# Nanobody design review: the N-terminal domain of co-chaperone DjlA

The starting design is a nanobody that rests its CDR2 and CDR3 loops on a Bacteroidales protein containing a DjlA co-chaperone N-terminal domain. Every structure and binding outcome described here is computed rather than measured.

Target sequence: MNVILSKQEKYAIVSVLIKIMEADGIIDPHEVEFLDGVLVDLNISEQEMEIIQEYDLGQDIAIIKQLSNEKMNAAKELFIKMAKCDGYADPRELQIISSLA

Starting nanobody: QVQLVESGGGSVQAGGSLRLSCAASGNTSSLKAYGWFRQAPGKEREGVAALITRLRYTYYADSVKGRFTVSLDNAKNTVYLQMNSLKPEDTALYYCAAAGEHIYLDGDNEDEYAYWGQGTQVTVSA

Structure prediction before any mutation:
Amino acid sequence: MNVILSKQEKYAIVSVLIKIMEADGIIDPHEVEFLDGVLVDLNISEQEMEIIQEYDLGQDIAIIKQLSNEKMNAAKELFIKMAKCDGYADPRELQIISSLA
Amino acid sequence: QVQLVESGGGSVQAGGSLRLSCAASGNTSSLKAYGWFRQAPGKEREGVAALITRLRYTYYADSVKGRFTVSLDNAKNTVYLQMNSLKPEDTALYYCAAAGEHIYLDGDNEDEYAYWGQGTQVTVSA
């Protein structure tokens, strides 16, 4: 992630990644490893993770749709990478990603 | 190899609280997640709560959300289930489970957890 994000922007992006990760009710080890790397890169604490899990998708969409083009492209790259961690994208993951376009 | 031992079950009246413990021993560094499951007489086993240790990610079944809290004490390799505002329908045998690879959020895939405890009984009287 090569852009500077606000706290709200970081939280919304991580919240979407979590929703993609849990979309089919099975969490793959590669998804866990990918998300952990994002949390490190964004400097998200364990306490902040508790806050992020309270975000709903409507809140996430509202924040993400206001991102600049540069920030939006970076976020979409992360969402697509999460969805492809197990070698294919579930329709529910793709629906989440398309709702942000 | 990992062994899981549950404790803390018992009888309480509706509205009461209990804290279940699940002590993990053996090669616990390989574990990625813990789950709590329960089975009432004549019913299928269902998932109650789960925790992914690296992410501090927690999951709760809708029936317990807001009343139950899962937590982990890394120093003791012990996972807890704090159960508040207990109801008679919470009466069940409660199991601790642990996984080193795939993590299943619903109870229908319970066979995919690698390690299971023996269970601890929780009885909630009206």
């Amino acid at each position: 992630m090569n852009v500077i994000l606000s706290k709200q922007e970081k939280y919304a992006i991580v919240s979407v990644l979590i929703k993609i990760m849990e979309a089919d009710g099975i969490i793959d080890p590669h998804e866990v490893e990918f998300l952990d790397g994002v949390l490190v890169d964004l400097n998200i604490s364990e306490q902040e993770m508790e806050i992020i899990q309270e975000y709903d998708l409507g809140q996430d969409i509202a924040i993400i749709k206001q991102l600049s083009n540069e920030k939006m492209n970076a976020a979409k790259e992360l969402f697509i990478k999460m969805a492809k961690c197990d070698g294919y994208a579930d329709p529910r993951e793709l629906q989440i990603i398309s709702s942000l376009a | 190899q990992v062994q899981l031992v549950e404790s803390g079950g018992g009888s309480v009246q509706a509205g009461g609280s209990l804290r279940l413990s699940c002590a993990a021993s053996g090669n616990t560094s390989s574990l990625k997640a813990y789950g709590w499951f329960r089975q009432a007489p004549g019913k299928e086993r269902e998932g109650v709560a789960a925790l992914i240790t690296r992410l501090r990610y927690t999951y709760y079944a809708d029936s317990v959300k807001g009343r139950f809290t899962v937590s982990l004490d890394n120093a003791k390799n012990t996972v807890y289930l704090q159960m508040n505002s207990l109801k008679p329908e919470d009466t069940a045998l409660y199991y601790c489970a642990a996984a080193g690879e795939h993590i299943y959020l619903d109870g229908d895939n319970e066979d995919e957890y690698a390690y299971w405890g023996q269970g601890t009984q929780v009885t909630v009287s009206a």

Numbering runs sequentially along each chain and follows no antibody scheme.

CDR2 lies mainly against the target's helices. The binder's Ile52, Leu55 and Tyr57 cover a hydrophobic patch that includes target Ile18, Met21, Ile27, Val32 and Leu35, while its Arg54 and Arg56 form salt bridges with target Asp36 and Glu46. CDR3 follows the target stretch from Gly25 to Pro29, making backbone hydrogen bonds along the way.

Each variant is built on and compared with the baseline, the best design up to that point.

## 1. Thr53Ile

The Thr53Ile variant shows greatly improved predicted binding and becomes the baseline. This CDR2 threonine has no steady target contact, and isoleucine only grazes target Glu46, but the pose shifts. Binder His102 gains contact with target Val32, and Tyr104 with Asp28 and Pro29, while Ile52, Leu55 and Thr58 lose some contacts. The benefit is probably indirect, coming from how the loops are seated.

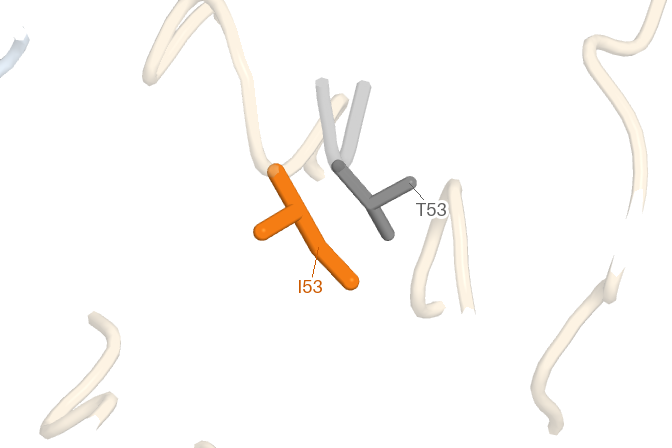
Thr53Ile, with the old side chain gray and the new one orange; target residues, blue in these close-ups, are too distant to be drawn here. These views use one predicted model apiece and draw its polar contacts as dashes; only those that persist from model to model count as bonds in the text.

## 2. Tyr104Gly

Swapping in Tyr104Gly is predicted to leave a much weaker binder, so the baseline stands. The CDR3 tyrosine lies against target Asp28 and Pro29, and with glycine no reliable pose emerges. Aromatic rings stack well on proline, and glycine probably both removes that surface and loosens the loop.

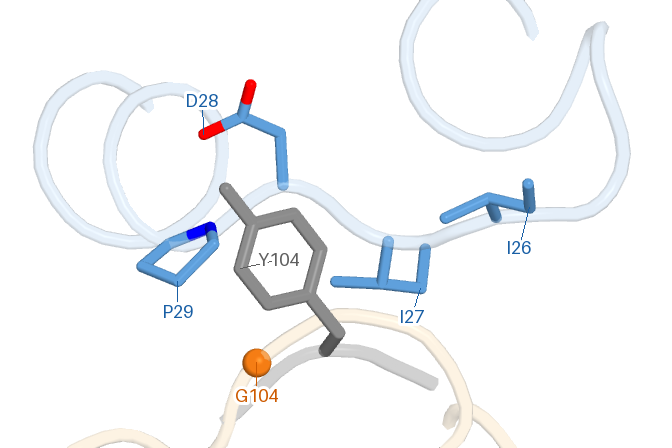
Tyr104Gly beside target Ile26, Ile27, Asp28 and Pro29.

## 3. Tyr57Ser and Leu105Trp

What Tyr57Ser and Leu105Trp do to modelled binding is weaken it sharply, and neither is kept. In the baseline, Tyr57 of CDR2 covers target Ile18, Met21, Glu22 and Ile27 and hydrogen bonds to Glu22. Leu105 of CDR3 rests on target Ile27 and pairs with its backbone. The variant has no dependable pose. Serine may leave a gap and tryptophan may crowd the site, but their effects cannot be separated.

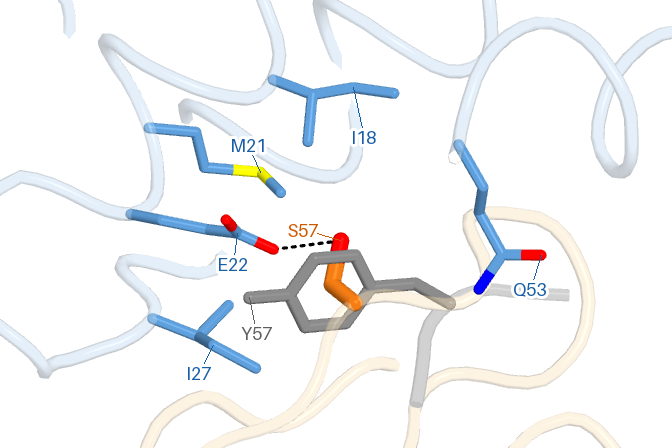
Tyr57Ser with target Ile18, Met21, Glu22, Ile27 and Gln53.

## 4. Leu105Thr

The change is Leu105Thr, and the binder's predicted hold becomes far looser, so leucine stays. No convincing placement on the target is found. Threonine is shorter, more polar and branched near the backbone, so it may cover target Ile27 poorly and disturb the backbone pairing. A need for a mid-sized hydrophobic side chain would also fit the tryptophan result.

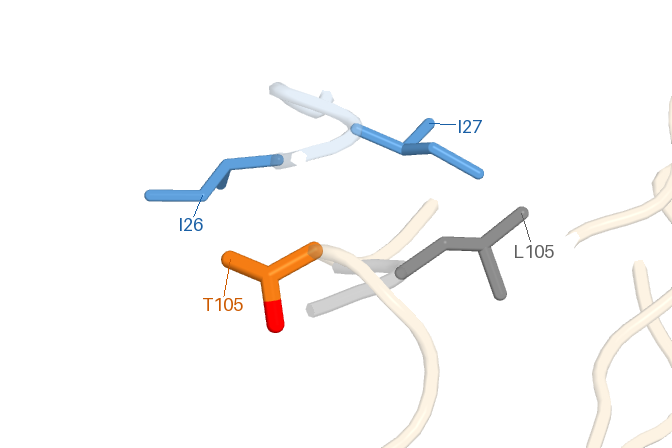
Leu105Thr next to target Ile26 and Ile27.

## 5. His102Tyr and Ala114Asp

The variant with His102Tyr and Ala114Asp shows improved computed binding, and both CDR3 mutations enter the baseline. Histidine touches target Pro29 and Val32 and hydrogen bonds to Glu33. Tyrosine packs against all of these and reaches further, hydrogen bonding to target Asp36 instead. Binder position 114 has no steady contact before or after. The longer aromatic side chain is the more visible explanation, although the pairing leaves the credit unsettled.

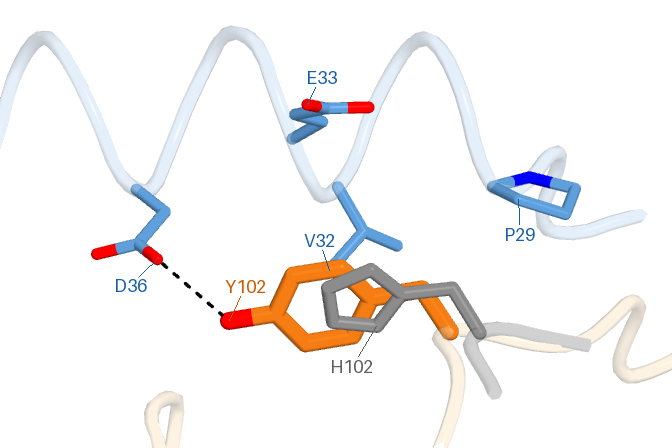
His102Tyr with target Pro29, Val32, Glu33 and Asp36.

## 6. Tyr102Ile and Tyr104Leu

Introducing Tyr102Ile and Tyr104Leu is expected to leave a far weaker binder, and both tyrosines are retained. Ile102 still meets target Pro29 and Val32 but loses Glu33 and the hydrogen bond to Asp36. Leu104 sits on target Ile26 instead of Asp28 and Pro29, and binder Arg56 loses its packing on Glu50. Hydrophobicity alone seems insufficient at one or both positions.

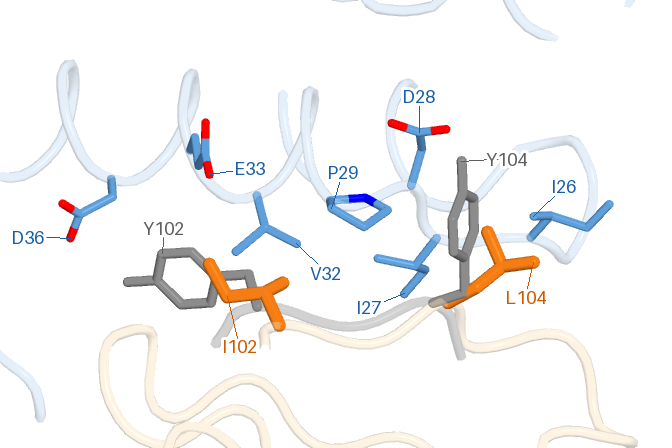
Tyr102Ile and Tyr104Leu along target Ile26 to Pro29, Val32, Glu33 and Asp36.

## 7. Arg54Asn and Ile103Tyr

Together, Arg54Asn and Ile103Tyr weaken predicted binding greatly and are dropped. Arg54 in CDR2 lies along target Asp36 and Leu39, forms a salt bridge with Asp36 and hydrogen bonds to the Ile44 backbone. Short, neutral asparagine only brushes Val32 and Asp36. Position 103 in CDR3 makes marginal contact with either side chain. CDR2 regains some starting contacts, but binder Leu55 loses target Met49 and Gln53. The missing arginine is a plausible cause, though it is not isolated.

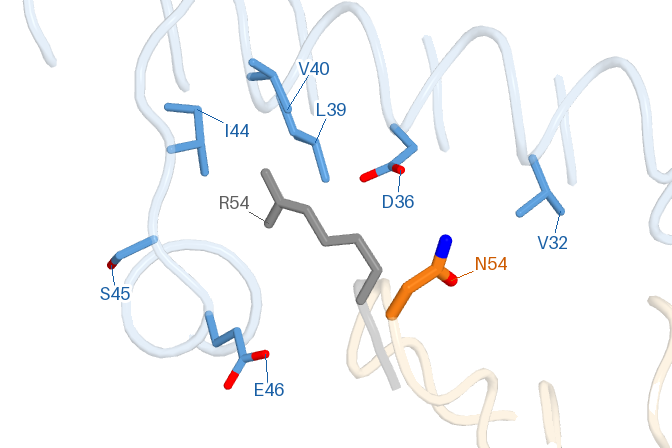
Arg54Asn with target Val32, Asp36, Leu39, Val40 and Ile44 to Glu46.

## 8. Arg54Asn and Arg56His

With Arg54Asn and Arg56His, the modelled hold is much looser, and the baseline is unchanged. Asn54 again scarcely reaches target Asp36. His56 still lies against target Glu46 and Glu50, but a hydrogen bond to Glu50 replaces arginine's salt bridges to both, and the backbone bond to Gln53 goes. Binder Leu55 trades Met49 and Gln53 for Asp36 and Leu39. This acidic surface probably suits long, charged side chains better than largely neutral ones.

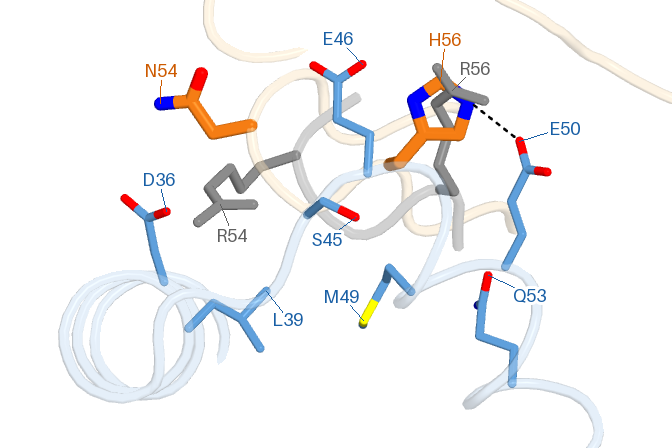
Arg54Asn and Arg56His facing target Asp36, Leu39, Glu46, Met49, Glu50 and Gln53.

## 9. Arg54Val and Ile103Arg

The variant with Arg54Val and Ile103Arg shows greatly reduced predicted binding and is set aside. Valine cannot make Arg54's polar bonds and merely skims target Val32, Leu39 and Met49. Arg103 only grazes target Pro29, while binder Arg56 loses its packing on Glu46 and Glu50 and its bond to Gln53. The net charge is unchanged, which suggests that where an arginine sits matters.

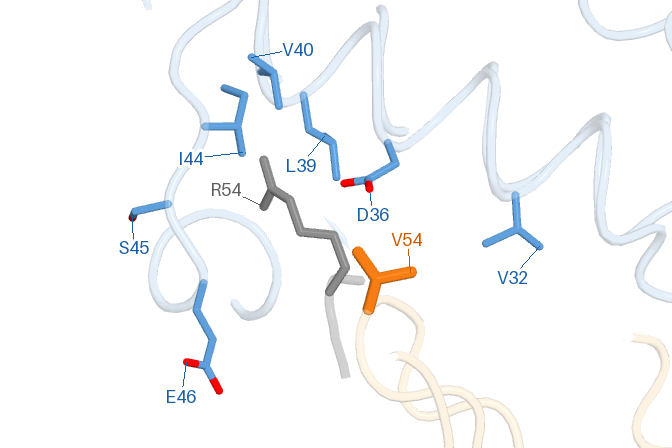
Arg54Val with target Val32, Asp36, Leu39, Val40 and Ile44 to Glu46.

## 10. Tyr57Trp

Swapping in Tyr57Trp is predicted to leave a much weaker binder, so tyrosine remains. It normally fits against target Ile18, Met21 and Ile27 while hydrogen bonding to Glu22, whereas tryptophan yields no trustworthy pose. Considered alongside serine, this suggests that the site needs tyrosine's particular size and hydroxyl placement.

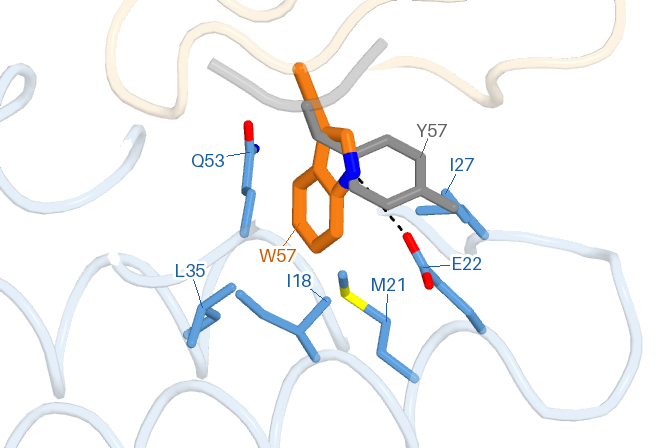
Tyr57Trp among target Ile18, Met21, Glu22, Ile27, Leu35 and Gln53.

## 11. Ile103Val

What Ile103Val does to computed binding is weaken it, and isoleucine is kept. Both side chains only lightly touch target Ile27 and Pro29, and binder Tyr104 even gains a hydrogen bond to Asp28. The contacts do not explain the loss.

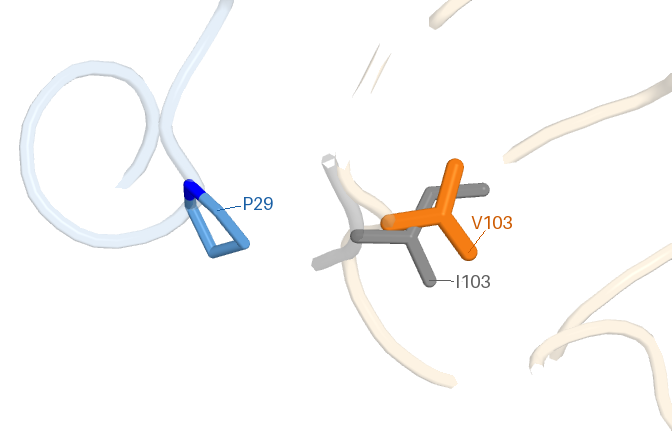
Ile103Val near target Pro29.

## 12. Arg56Ala

The mutation is Arg56Ala, and the predicted hold is looser, so it is not adopted. Alanine keeps the backbone hydrogen bond to target Gln53 but gives up the packing and salt bridges with Glu46 and Glu50. Binder Arg54 also loses contact with Leu39. This isolated change supports a role for the Arg56 side chain, while the surviving backbone bond may limit the damage.

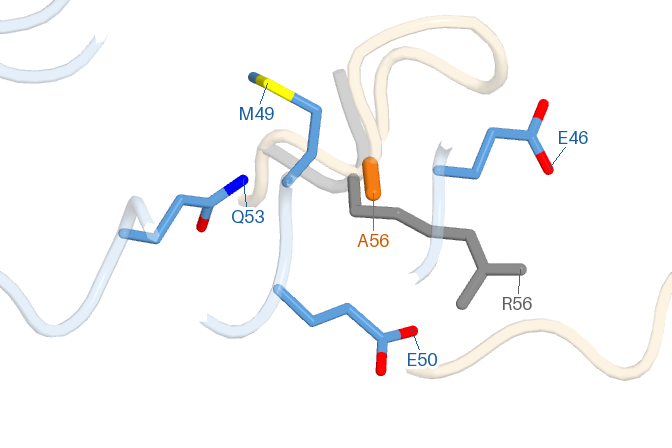
Arg56Ala opposite target Glu46, Met49, Glu50 and Gln53.

## 13. Ala33Val and Glu101Arg

The variant with Ala33Val in CDR1 and Glu101Arg in CDR3 shows greatly improved predicted binding and becomes the baseline. Neither position steadily touches the target before or after. Binder Arg54 actually loses packing on target Asp36, though it keeps the salt bridge, and Leu55 loses Val32, so contacts do not account for the gain. Valine might brace the loops, and the charge reversal might suit this acidic target, but neither is tested alone.

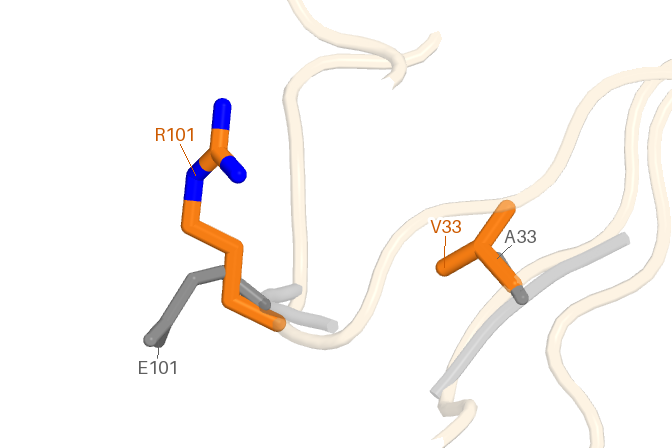
Ala33Val and Glu101Arg, with no target residue near enough to be drawn.

## 14. Tyr57Asn and Tyr59Ile

Putting Tyr57Asn and Tyr59Ile into CDR2 is expected to leave a far weaker binder, and the baseline holds. Asn57 hydrogen bonds to target Glu22 and Gln53 but gives up tyrosine's packing on Ile18, Met21, Glu22 and Ile27. Ile59 loses Tyr59's contact with target Ile27, and binder Arg56 loses packing on Met49 and Glu50. Binder Ile52 picks up Ile27, yet this and the polar bonds apparently cannot replace the aromatic cover.

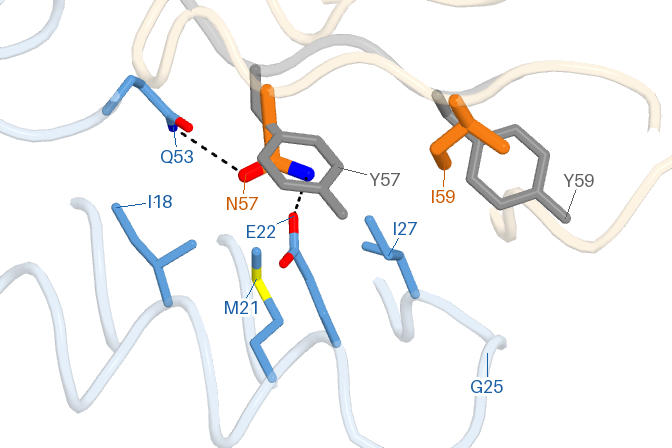
Tyr57Asn and Tyr59Ile with target Ile18, Met21, Glu22, Gly25, Ile27 and Gln53.

## 15. Thr58Ser and Asp108Asn

Thr58Ser and Asp108Asn leave modelled binding about as it is and are not carried forward. Neither the CDR2 position nor the CDR3 position has a steady target contact before or after. Removing this negative charge brings no evident gain, so net charge alone seems a poor guide.

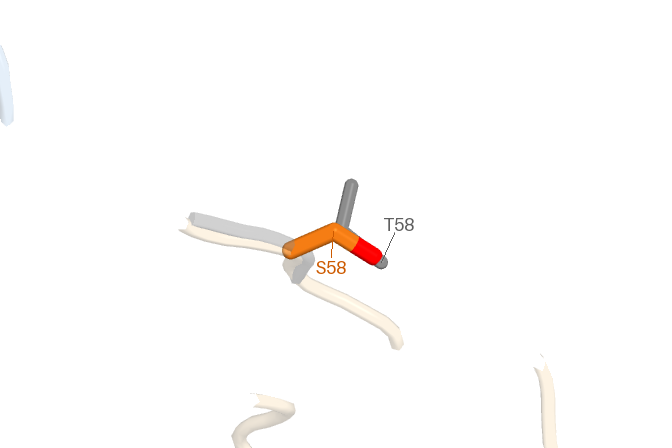
Thr58Ser, with no target residue within drawing range.

## 16. Arg54Leu and Tyr59Asn

With Arg54Leu and Tyr59Asn, the predicted hold is looser, and neither is kept. Leucine packs against target Asp36 and Leu39 but loses the salt bridge and the bond to the Ile44 backbone. Asn59 no longer meets target Ile27. Binder Lys32 now pairs with Asp36 and Ile52 touches Ile27, while Leu55 and Arg56 lose packing. Leucine's packing and the substitute salt bridge may explain why the decline is milder than in the other Arg54 variants, though their partner mutations differ.

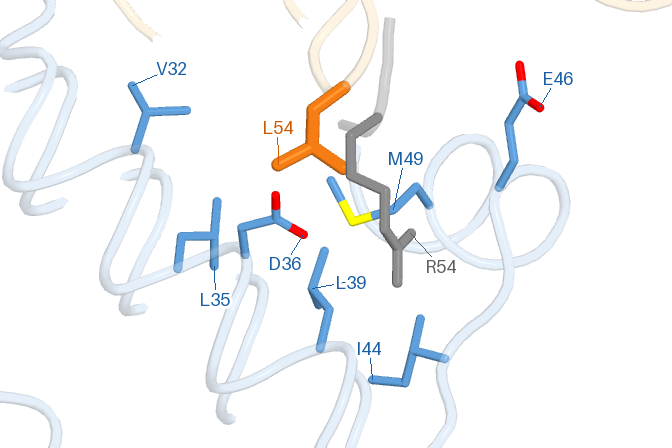
Arg54Leu with target Val32, Leu35, Asp36, Leu39, Ile44, Glu46 and Met49.

## The final design and what the target favors

The best design is variant 13, which carries Ala33Val, Thr53Ile, Glu101Arg, His102Tyr and Ala114Asp. It is predicted to bind far better than the start, with a confidently modelled interface.

Final nanobody: QVQLVESGGGSVQAGGSLRLSCAASGNTSSLKVYGWFRQAPGKEREGVAALIIRLRYTYYADSVKGRFTVSLDNAKNTVYLQMNSLKPEDTALYYCAAAGRYIYLDGDNEDEYDYWGQGTQVTVSA

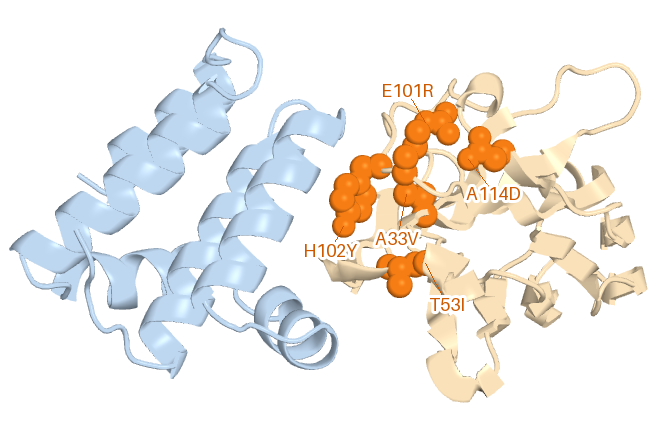
The whole final complex, with the target pale blue, the binder pale orange and side chains that differ from the start as orange spheres.

The predictions favor close-fitting cover of the target's hydrophobic patch. Binder Tyr57 packs on Ile18, Met21 and Ile27 while bonding to Glu22, and Leu105 both covers Ile27 and pairs with its backbone. Binder Ile52, Leu55 and Tyr59 extend this cover, though none is tested alone. Around target Pro29, aromatic rings are favored at binder positions 102 and 104, with the Tyr102 hydroxyl reaching Asp36.

The acidic surface favors long, positive side chains: binder Arg54 for Asp36 and the Ile44 backbone, and Arg56 for Glu46 and Glu50. The case for Arg54 rests on paired mutations.

Residues with little or no contact also matter: the predictions favor Ile53, Ile103, and Val33 together with Arg101. They argue against neutralizing the arginines at 54 and 56, stripping the interface tyrosines of their rings, enlarging Tyr57, or replacing Leu105 with a small polar residue.